# An antibody Fv against a bacterial lipocalin-like protein

The target, a bacterial lipocalin-like domain-containing protein: MATYYPLAAGNEWQYKQKDGSTYVNKVTAANGNEYQMHNSAANTSSTMKLEGQKYIMDALEAGNFQQWLGNDLNNGDSWEIKFKANGLDCILIMTVKDTNTTKEVEGKTYNNVLFIEAENKIVMNGTIMPLNFFTQYYYADGVGLVLTTSSAGDIHALVSYKLI

The starting Fv: VH: QITLKESGPTLVKPTQTLTLTCTFSGFSLSAIERWISWIRQPPGKALEWLALILPENLTYNNPSLKSRLTVTKDTSKNQVVLTMTNMDPVDTATYYCARTSKYQPLKYWGQGTLVTVSS VL: DIQMTQSPSSLSTSVGDRVTITCRASQGIDKGLAWYQQKPGKAPKLLIYEASNLASGVASRFSGSGSGTDFTFTISSLQPEDVATYFCQQDDEAHSTFGQGTKLEIK

Predicted starting complex, target first:
Amino acid sequence: MATYYPLAAGNEWQYKQKDGSTYVNKVTAANGNEYQMHNSAANTSSTMKLEGQKYIMDALEAGNFQQWLGNDLNNGDSWEIKFKANGLDCILIMTVKDTNTTKEVEGKTYNNVLFIEAENKIVMNGTIMPLNFFTQYYYADGVGLVLTTSSAGDIHALVSYKLI
Amino acid sequence: QITLKESGPTLVKPTQTLTLTCTFSGFSLSAIERWISWIRQPPGKALEWLALILPENLTYNNPSLKSRLTVTKDTSKNQVVLTMTNMDPVDTATYYCARTSKYQPLKYWGQGTLVTVSS
Amino acid sequence: DIQMTQSPSSLSTSVGDRVTITCRASQGIDKGLAWYQQKPGKAPKLLIYEASNLASGVASRFSGSGSGTDFTFTISSLQPEDVATYFCQQDDEAHSTFGQGTKLEIK
């Protein structure tokens, strides 16, 4: 069974952004199946819950826990994350594009990469409208998130990591 | 580093059209962090939300000002432009642009620009 | 429009005191409420979002609570640098609205 997001207190991942700046995402605490995550770029914390093979997280709205990731995903699997931002009802459509691709990131080659693409939509006057904004997430088995990109040219590339 | 700065005239006569530019820098972690809000504050009064600018040229304008507001985005210059027609002395206010950080609405604000509407 | 009513409109108290400011929404807004600090000539600074979450870089003496229509903002121990005007904001709708503000002063 794959492990696309290894969770243990002290695990950390360092990412480099397009402008060369770096930040760290770290598991700061573990309590049963709940893990506290801290992102140094935004200086924010969130909770990730591991329930079986599913990662349940409040990634988009504090306290709003929904499936973010899974170790048991198949090509074409899709799910919705509904949340509110700036008073707007938003929908993030997660779609598995490939469960076993290869990705070169910062000079390292990662095999067994899960590729998920997220599409952003909003609800406007009862009508679902696409924002035409896409985010690509690449998770390497046994490593975690190795690359994030977006349709706006954002790049968050893994440069180092530490697993306990 | 994320920054925002408002620019435009500080004195406008009644009935004239106001044009303000928000110039921003930095990049975002998510779609919502690329959203820009325009907000104003009359001297000594509450803040008033004017507009929310989303990607792909979608805008939400305050309904009370909808016919007077136009917001456009110039992605080549990292700019958002607010246009407000038929200015009146009651529109005298400090005008701000602001944007979201992860979860945190209106985390980053420009310094604001005071616009006075007077003959 | 959702109207936000703050109380009190002004407050004068001593360094070290506990400060409480309330905000009432004209209809239910769940936890879609933020608190801001504004000093003269400066842009507002976000302190609290989603009723109770502390914004990044904000001192732990600031807190918020409530849901639905009634919300409370607290400074646990007032400091001299906390002299400012404080605003609530509902962001449960895209057409967000702000309270009229509470001016906080040191005796």
């Amino acid at each position: 069974m794959a492990t696309y997001y290894p969770l243990a207190a002290g695990n950390e991942w360092q990412y480099k952004q397009k402008d060369g700046s770096t930040y760290v995402n770290k598991v700061t605490a573990a309590n049963g199946n709940e893990y506290q995550m801290h992102n140094s770029a935004a200086n924010t914390s969130s909770t990730m819950k591991l329930e079986g093979q599913k990662y349940i997280m409040d990634a988009l709205e504090a306290g709003n826990f929904q499936q973010w990731l899974g170790n048991d995903l198949n090509n074409g699997d899709s799910w919705e994350i509904k949340f509110k931002a700036n008073g707007l009802d938003c929908i993030l459509i997660m779609t598995v594009k490939d469960t076993n691709t290869t990705k070169e990131v910062e000079g390292k080659t990662y095999n067994n990469v899960l590729f998920i693409e997220a599409e952003n939509k909003i609800v406007m006057n009862g009508t679902i409208m696409p924002l035409n904004f896409f985010t690509q997430y690449y998770y390497a088995d046994g490593v975690g998130l190795v690359l994030t990109t977006s349709s706006a040219g954002d790049i968050h590339a893994l440069v180092s990591y530490k697993l306990i | 580093q994320i920054t925002l700065k408002e620019s435009g005239p500080t004195l406008v006569k009644p009935t004239q059209t106001l044009t303000l530019t928000c110039t921003f820098s930095g990049f975002s972690l998510s779609a919502i962090e690329r959203w820009i809000s325009w907000i104003r504050q009359p001297p000594g009064k509450a803040l008033e939300w004017l507009a929310l600018i989303l990607p792909e040229n979608l805008t939400y304008n305050n309904p009370s000002l909808k016919s007077r507001l136009t917001v456009t985005k110039d992605t080549s210059k990292n700019q958002v432009v607010l246009t407000m027609t038929n200015m009146d002395p009651v529109d005298t206010a400090t005008y701000y642009c602001a944007r979201t950080s992860k979860y945190q609405p209106l985390k980053y604000w420009g310094q604001g620009t005071l616009v006075t509407v007077s003959s | 429009d959702i109207q936000m009513t703050q109380s009190p409109s002004s407050l004068s108290t001593s360094v070290g005191d506990r400060v409480t400011i309330t905000c009432r929404a004209s209809q239910g807004i769940d936890k879609g409420l933020a608190w801001y600090q504004q000093k003269p000539g400066k842009a507002p600074k976000l302190l609290i979002y989603e009723a109770s979450n502390l914004a990044s870089g904000v001192a732990s003496r600031f807190s918020g609570s409530g849901s639905g229509t009634d919300f409370t903002f607290t400074i646990s121990s007032l400091q001299p640098e906390d002299v400012a005007t404080y605003f609530c904001q509902q962001d449960d709708e895209a057409h967000s609205t702000f309270g009229q503000g509470t001016k906080l002063e040191i005796k």

Antibody residues are marked VH or VL, and numbering runs sequentially along each chain.

The site spreads over several strands and neighbouring loops. CDR-H1 lies across target residues including Phe83, Ala85, Phe133, Asp154 and His156. CDR-H2 covers a hydrophobic patch around target Leu88, Ile122 and Met124, while CDR-H3 reaches target Asn86 and the loop from Asp58 to Ala62. CDR-L3 meets target Lys84, Gly87 and Leu88.

All structures and outcomes here are computed, and none comes from an assay. Each trial makes one swap in the parent, meaning the best design so far.

## 1. VH F27Y

With F27Y in CDR-H1, predicted affinity roughly matches the parent's. VH Phe27 rests against target Gln17. The tyrosine keeps that contact, reaches target Tyr23, Ala41 and His156, and both touches and hydrogen-bonds to Asn39. This fuller set of contacts brings no clear advantage, so phenylalanine stays.

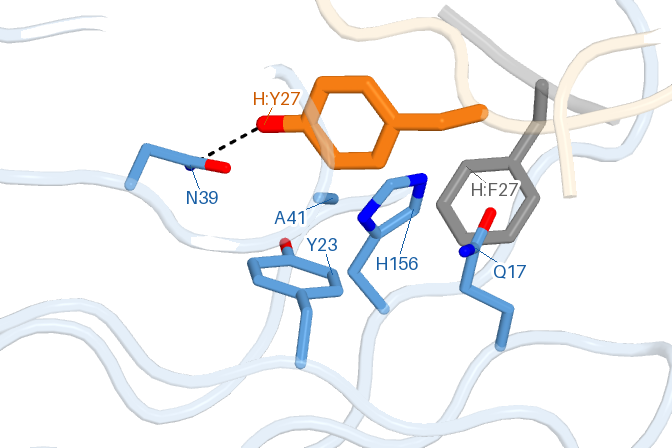
VH F27Y, with the old binder laid onto the new pose, shows the old side chain in gray, the new in orange, and target Gln17, Tyr23, Asn39, Ala41 and His156 in blue. Here and below, any dashes link polar atoms that lie close in one sampled model; some don't hold up in repeat predictions, and the text doesn't count them.

## 2. VH R34V

After R34V in CDR-H1, the Fv is predicted to hold the target far more loosely than the parent does. VH Arg34 lies against target Phe133 and Ala152 and forms a salt bridge with Asp154. The variant cannot be placed reliably, so the valine's contacts are unknown. Losing both reach and positive charge is the likely problem, and arginine is retained.

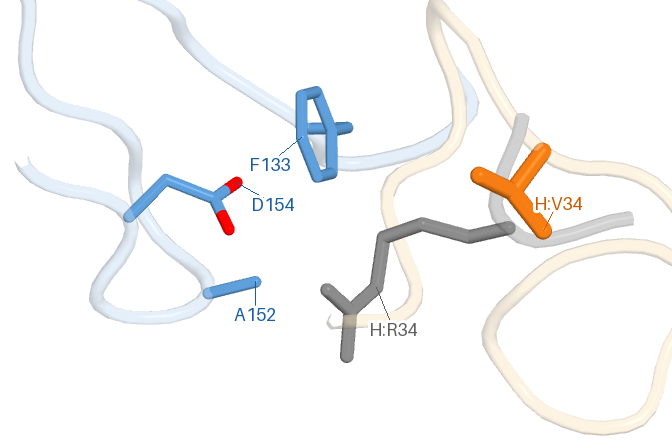
VH R34V is laid onto the parent's pose beside target Phe133, Ala152 and Asp154.

## 3. VH T100N

The T100N swap in CDR-H3 helps predicted binding. VH Thr100 hydrogen-bonds to target Asn86, and so does the asparagine, while VH Leu52 loses touch with target Leu88. An amide may meet target Asn86 with better geometry than a hydroxyl, but the contacts alone do not explain the gain. This variant becomes the parent.

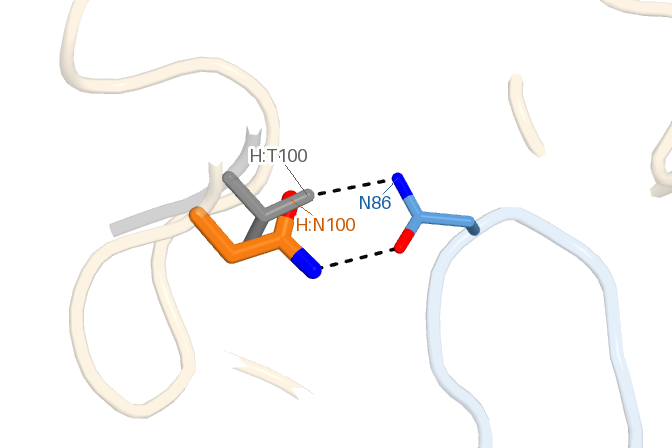
VH T100N is shown with target Asn86.

## 4. VH S37V

In the modelled complex, S37V in CDR-H1 is a strongly affinity-reducing swap. Serine and valine alike only graze target Asn86. Elsewhere, however, VH Asn100 loses its hydrogen bond to that residue and VH Leu54 leaves target Leu131. A new backbone hydrogen bond between VL Ala94 and target Gly87 does not compensate. The branched, nonpolar valine probably disturbs the polar arrangement around target Asn86, and the parent keeps its serine.

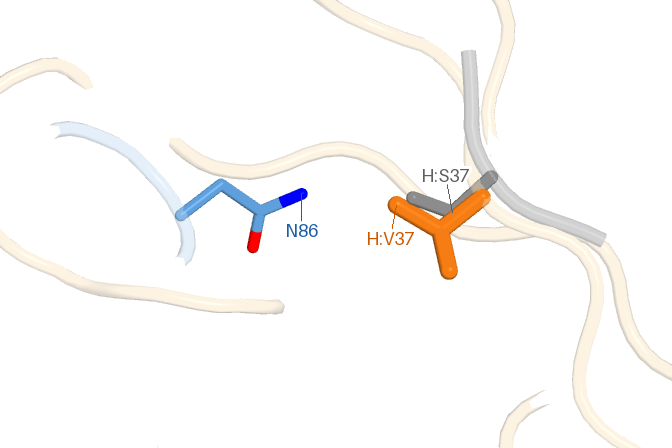
VH S37V is shown beside target Asn86.

## 5. VL A94Q

With A94Q in CDR-L3, computed affinity falls far below the parent's. The methyl group of VL Ala94 sits against target Leu88, whereas glutamine only brushes that leucine and target Asn125. A long polar side chain seems a poor substitute for a compact hydrophobic contact. The swap is dropped.

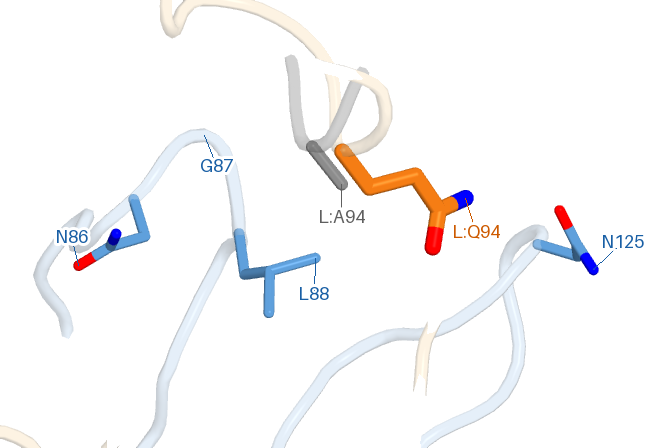
VL A94Q appears with target Asn86, Gly87, Leu88 and Asn125.

## 6. VH S30F

After S30F in CDR-H1, the Fv is expected to grip the target more tightly than the parent does. VH Ser30 has no consistent partner, but the phenylalanine ring settles against target Leu60 and Trp68. Covering these hydrophobic side chains, which a small polar residue cannot do, plausibly accounts for the gain. S30F is carried forward alongside T100N.

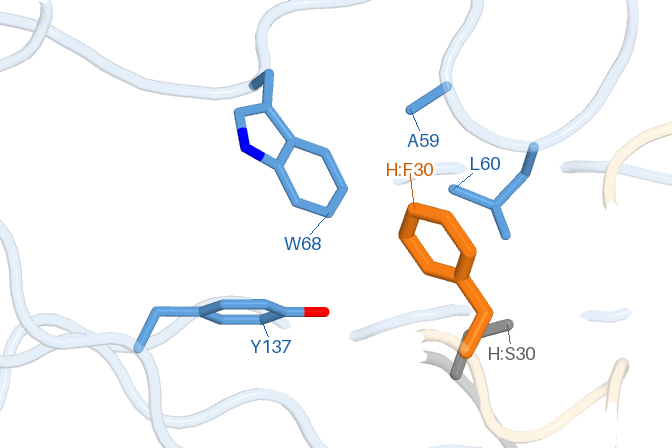
VH S30F is shown with target Ala59, Leu60, Trp68 and Tyr137.

## 7. VH L54T

The L54T swap in CDR-H2 badly hurts predicted binding. In the parent, VH Leu54 spans target Ile122 and Leu131. Threonine reaches only the latter, and VH Arg34 also comes away from target Ala152. The shorter, more polar side chain probably leaves this greasy patch underfilled, so leucine stays.

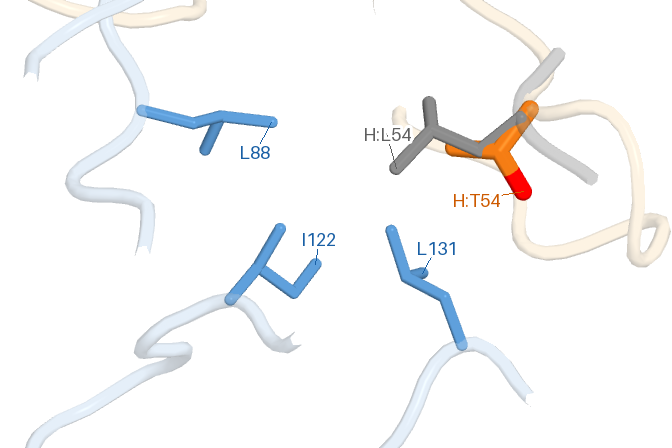
VH L54T appears among target Leu88, Ile122 and Leu131.

## 8. VH Y103W

For the modelled complex, Y103W in CDR-H3 is about affinity-neutral. VH Tyr103 lies along target Asp58, Leu60, Glu61 and Ala62, hydrogen-bonding to both the backbone and side chain of the aspartate. Tryptophan gives up those bonds but also covers target Ser46 and Ala59, and VL Ser56 now meets target Thr44. Broader packing may offset the lost polar interactions. The parent keeps tyrosine.

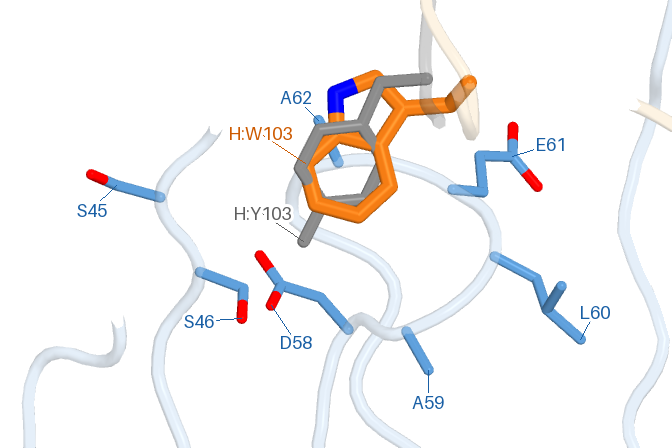
VH Y103W is shown with target Ser45, Ser46 and Asp58 through Ala62.

## 9. VH Y60N

With Y60N in CDR-H2, predicted affinity stays close to the parent's. VH Tyr60 contacts target Leu88, Ile122 and Met124, and asparagine retains only the methionine. The ring's extra contacts apparently contribute little, even though they overlap the patch used by VH Leu54. With nothing gained, the swap is set aside.

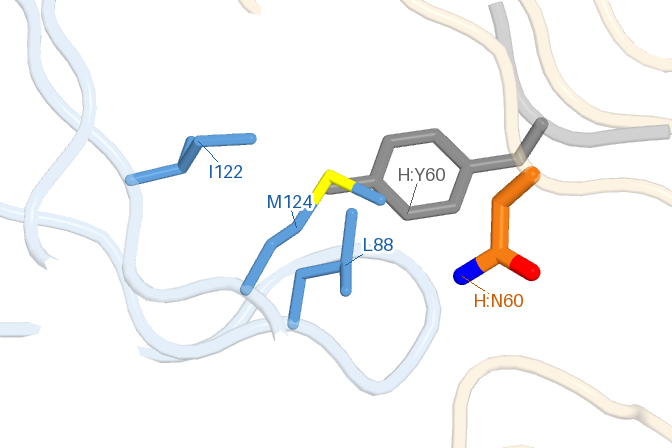
VH Y60N appears with target Leu88, Ile122 and Met124.

## 10. VH S28Q

After S28Q in CDR-H1, the Fv is predicted to hold on about as tightly as the parent. VH Ser28 hydrogen-bonds to target His156 through its backbone, and glutamine does the same, which probably explains the indifference to the side chain. VH Glu56 loses contact with target Leu131 at no evident cost. Serine remains.

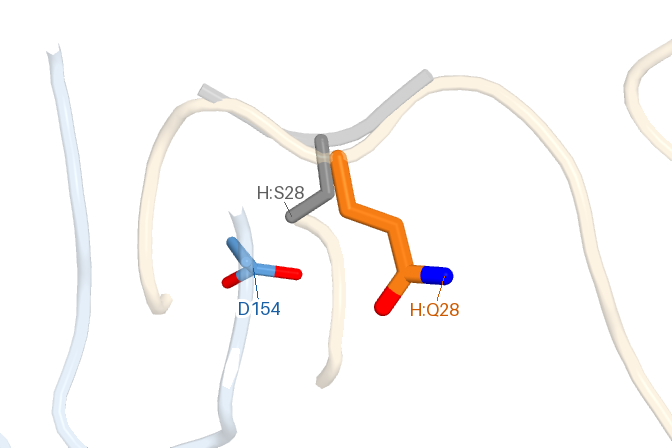
VH S28Q is shown near target Asp154.

## 11. VH L52Y

The L52Y swap in CDR-H2 hurts computed binding. VH Leu52 fits against target Asn86, while tyrosine, despite its size, makes only glancing contact there. A rigid, flat ring may be unable to settle into the space that the branched leucine occupies. The parent is unchanged.

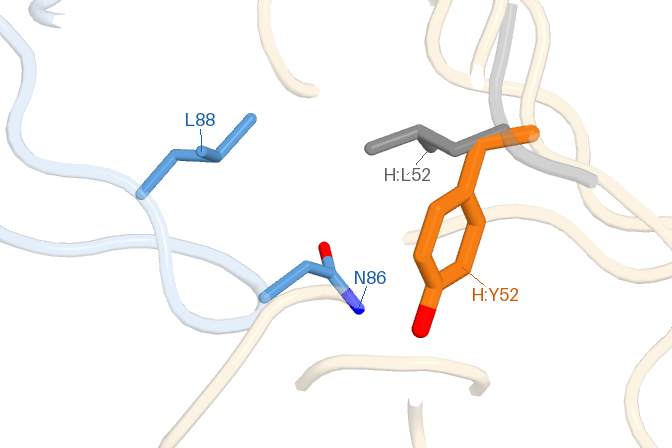
VH L52Y appears beside target Asn86 and Leu88.

## 12. VH Y108L

In the predicted complex, Y108L in CDR-H3 is an essentially affinity-neutral swap. VH Tyr108 only skims target Ala42, and leucine finds no lasting contact, as one might expect at the rim of an interface. Elsewhere, VH Phe27 leaves target Asn39 and Ala42, and VH Tyr103 trades its hydrogen bond to the backbone of target Asp58 for contact with Ala59. These shifts have little net effect, and tyrosine stays.

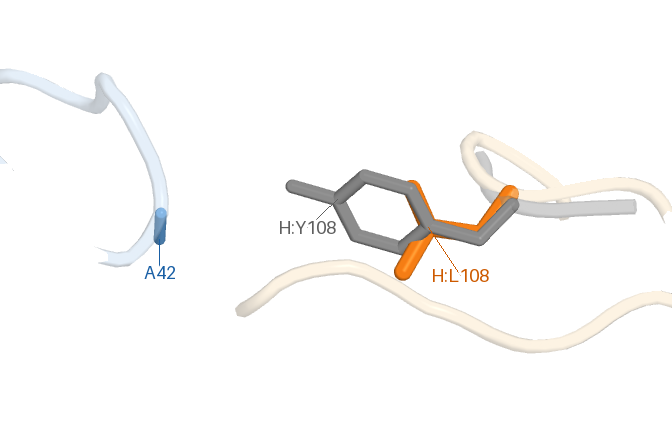
VH Y108L is shown with target Ala42.

## 13. VH L52W

With L52W in CDR-H2, predicted affinity drops far below the parent's. Tryptophan abandons the contact that VH Leu52 makes with target Asn86 and lies against target Leu88 and Met124 instead. CDR-H1 is affected too: VH Phe27 loses target Ala42, VH Ser28 its hydrogen bond to target His156, and VH Arg34 its contact with target Ala152.

Together with the tyrosine result, this suggests that large aromatics fit poorly here, with tryptophan perhaps shifting how the Fv sits. Leucine is retained.

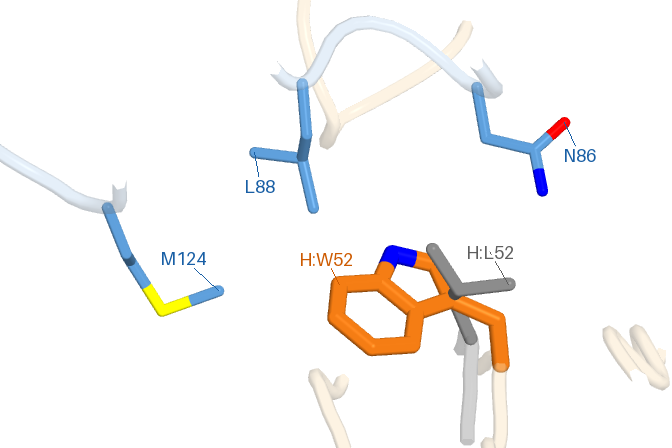
VH L52W appears with target Asn86, Leu88 and Met124.

## 14. VH R34V

After R34V, now in a parent carrying T100N and S30F, the modelled Fv again holds the target far more loosely. Valine makes no stable contact, forfeiting the salt bridge from VH Arg34 to target Asp154 and the packing against target Phe133 and Ala152. VH Phe27 also moves off target Tyr23, Asn39 and Ala41 and onto Asp154. The arginine seems to anchor CDR-H1 even in this improved background, and it stays.

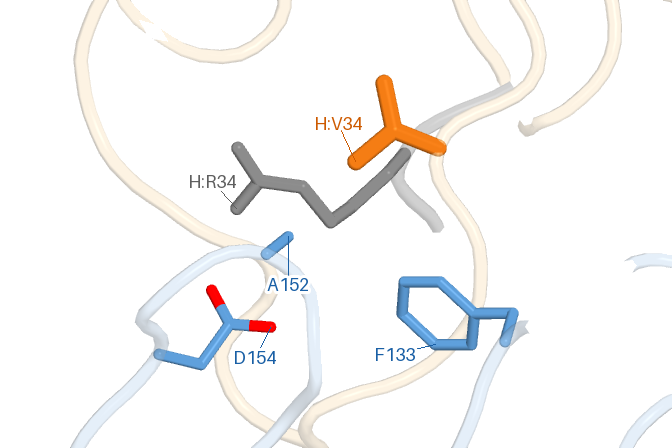
VH R34V is shown with target Phe133, Ala152 and Asp154.

## 15. VH N57D

The N57D swap in CDR-H2 is roughly neutral for predicted binding. Neither VH Asn57 nor the similarly shaped aspartate engages the target consistently, so the new negative charge presumably has little to attract or repel. The parent keeps asparagine.

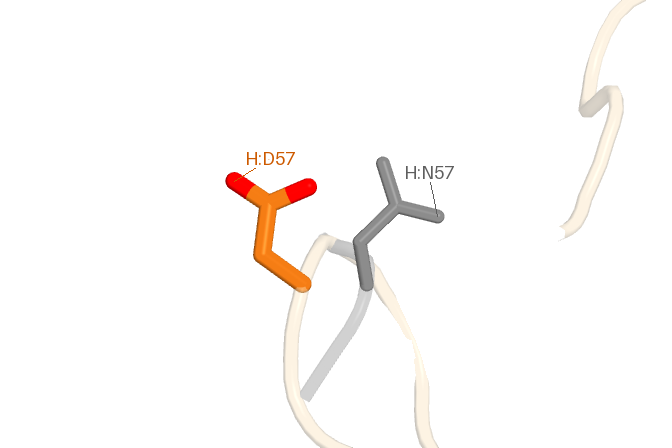
VH N57D is shown with no target residue close enough to draw.

## 16. VH W35F

For the computed complex, W35F in CDR-H1 is an affinity-enhancing swap. VH Trp35 lies against target Ala85, Asn86, Leu88 and Cys90, whereas phenylalanine contacts target Leu131. VH Leu52 regains target Leu88, and VH Tyr103 picks up target Ala59 while losing its packing and hydrogen bonds with Asp58.

The smaller ring may let its neighbours seat more comfortably, though the contacts give no clear explanation for the gain. This variant becomes the parent.

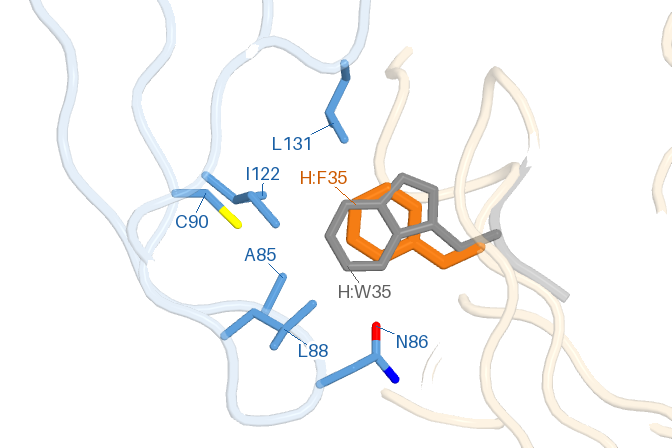
VH W35F appears with target Ala85, Asn86, Leu88, Cys90, Ile122 and Leu131.

## The resulting Fv

The best design of the series carries VH S30F, W35F and T100N, with VL unchanged. Its predicted binding is far better than that of the starting Fv, and its interface is modelled with confidence.

Its sequence: VH: QITLKESGPTLVKPTQTLTLTCTFSGFSLFAIERFISWIRQPPGKALEWLALILPENLTYNNPSLKSRLTVTKDTSKNQVVLTMTNMDPVDTATYYCARNSKYQPLKYWGQGTLVTVSS VL: DIQMTQSPSSLSTSVGDRVTITCRASQGIDKGLAWYQQKPGKAPKLLIYEASNLASGVASRFSGSGSGTDFTFTISSLQPEDVATYFCQQDDEAHSTFGQGTKLEIK

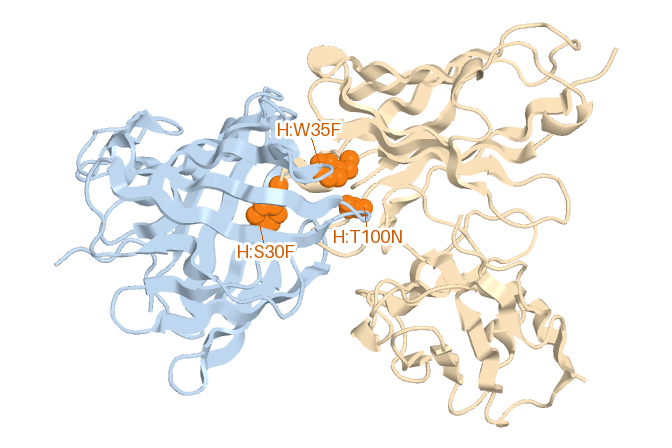
The whole final complex shows the target in pale blue and the Fv in pale orange, with the side chains from VH S30F, W35F and T100N as orange spheres.

## What this target wants

The predictions favor a CDR-H1 that combines a charged anchor with hydrophobic packing. VH Arg34 supplies the length and charge to pair with target Asp154, and an aromatic ring at VH 30 covers target Leu60 and Trp68. At VH 35, phenylalanine is preferred to tryptophan.

Around target Asn86, they favor an amide at VH 100, a small serine at VH 37 and leucine at VH 52. The adjoining hydrophobic surface suits leucine at VH 54 and a compact alanine at VL 94. The salt bridge from VL Asp92 to target Lys84 and the backbone bond from VL Asp91 to target Gly87 appear in both the starting and final models, but no swap tests them.

Either aromatic tried serves at VH 27 and VH 103, and the swaps at VH 28, 57, 60 and 108 make little difference. The changes to avoid, on these predictions, are valine at VH 34 or 37, large rings at VH 52, a short polar residue at VH 54 and a long polar one at VL 94.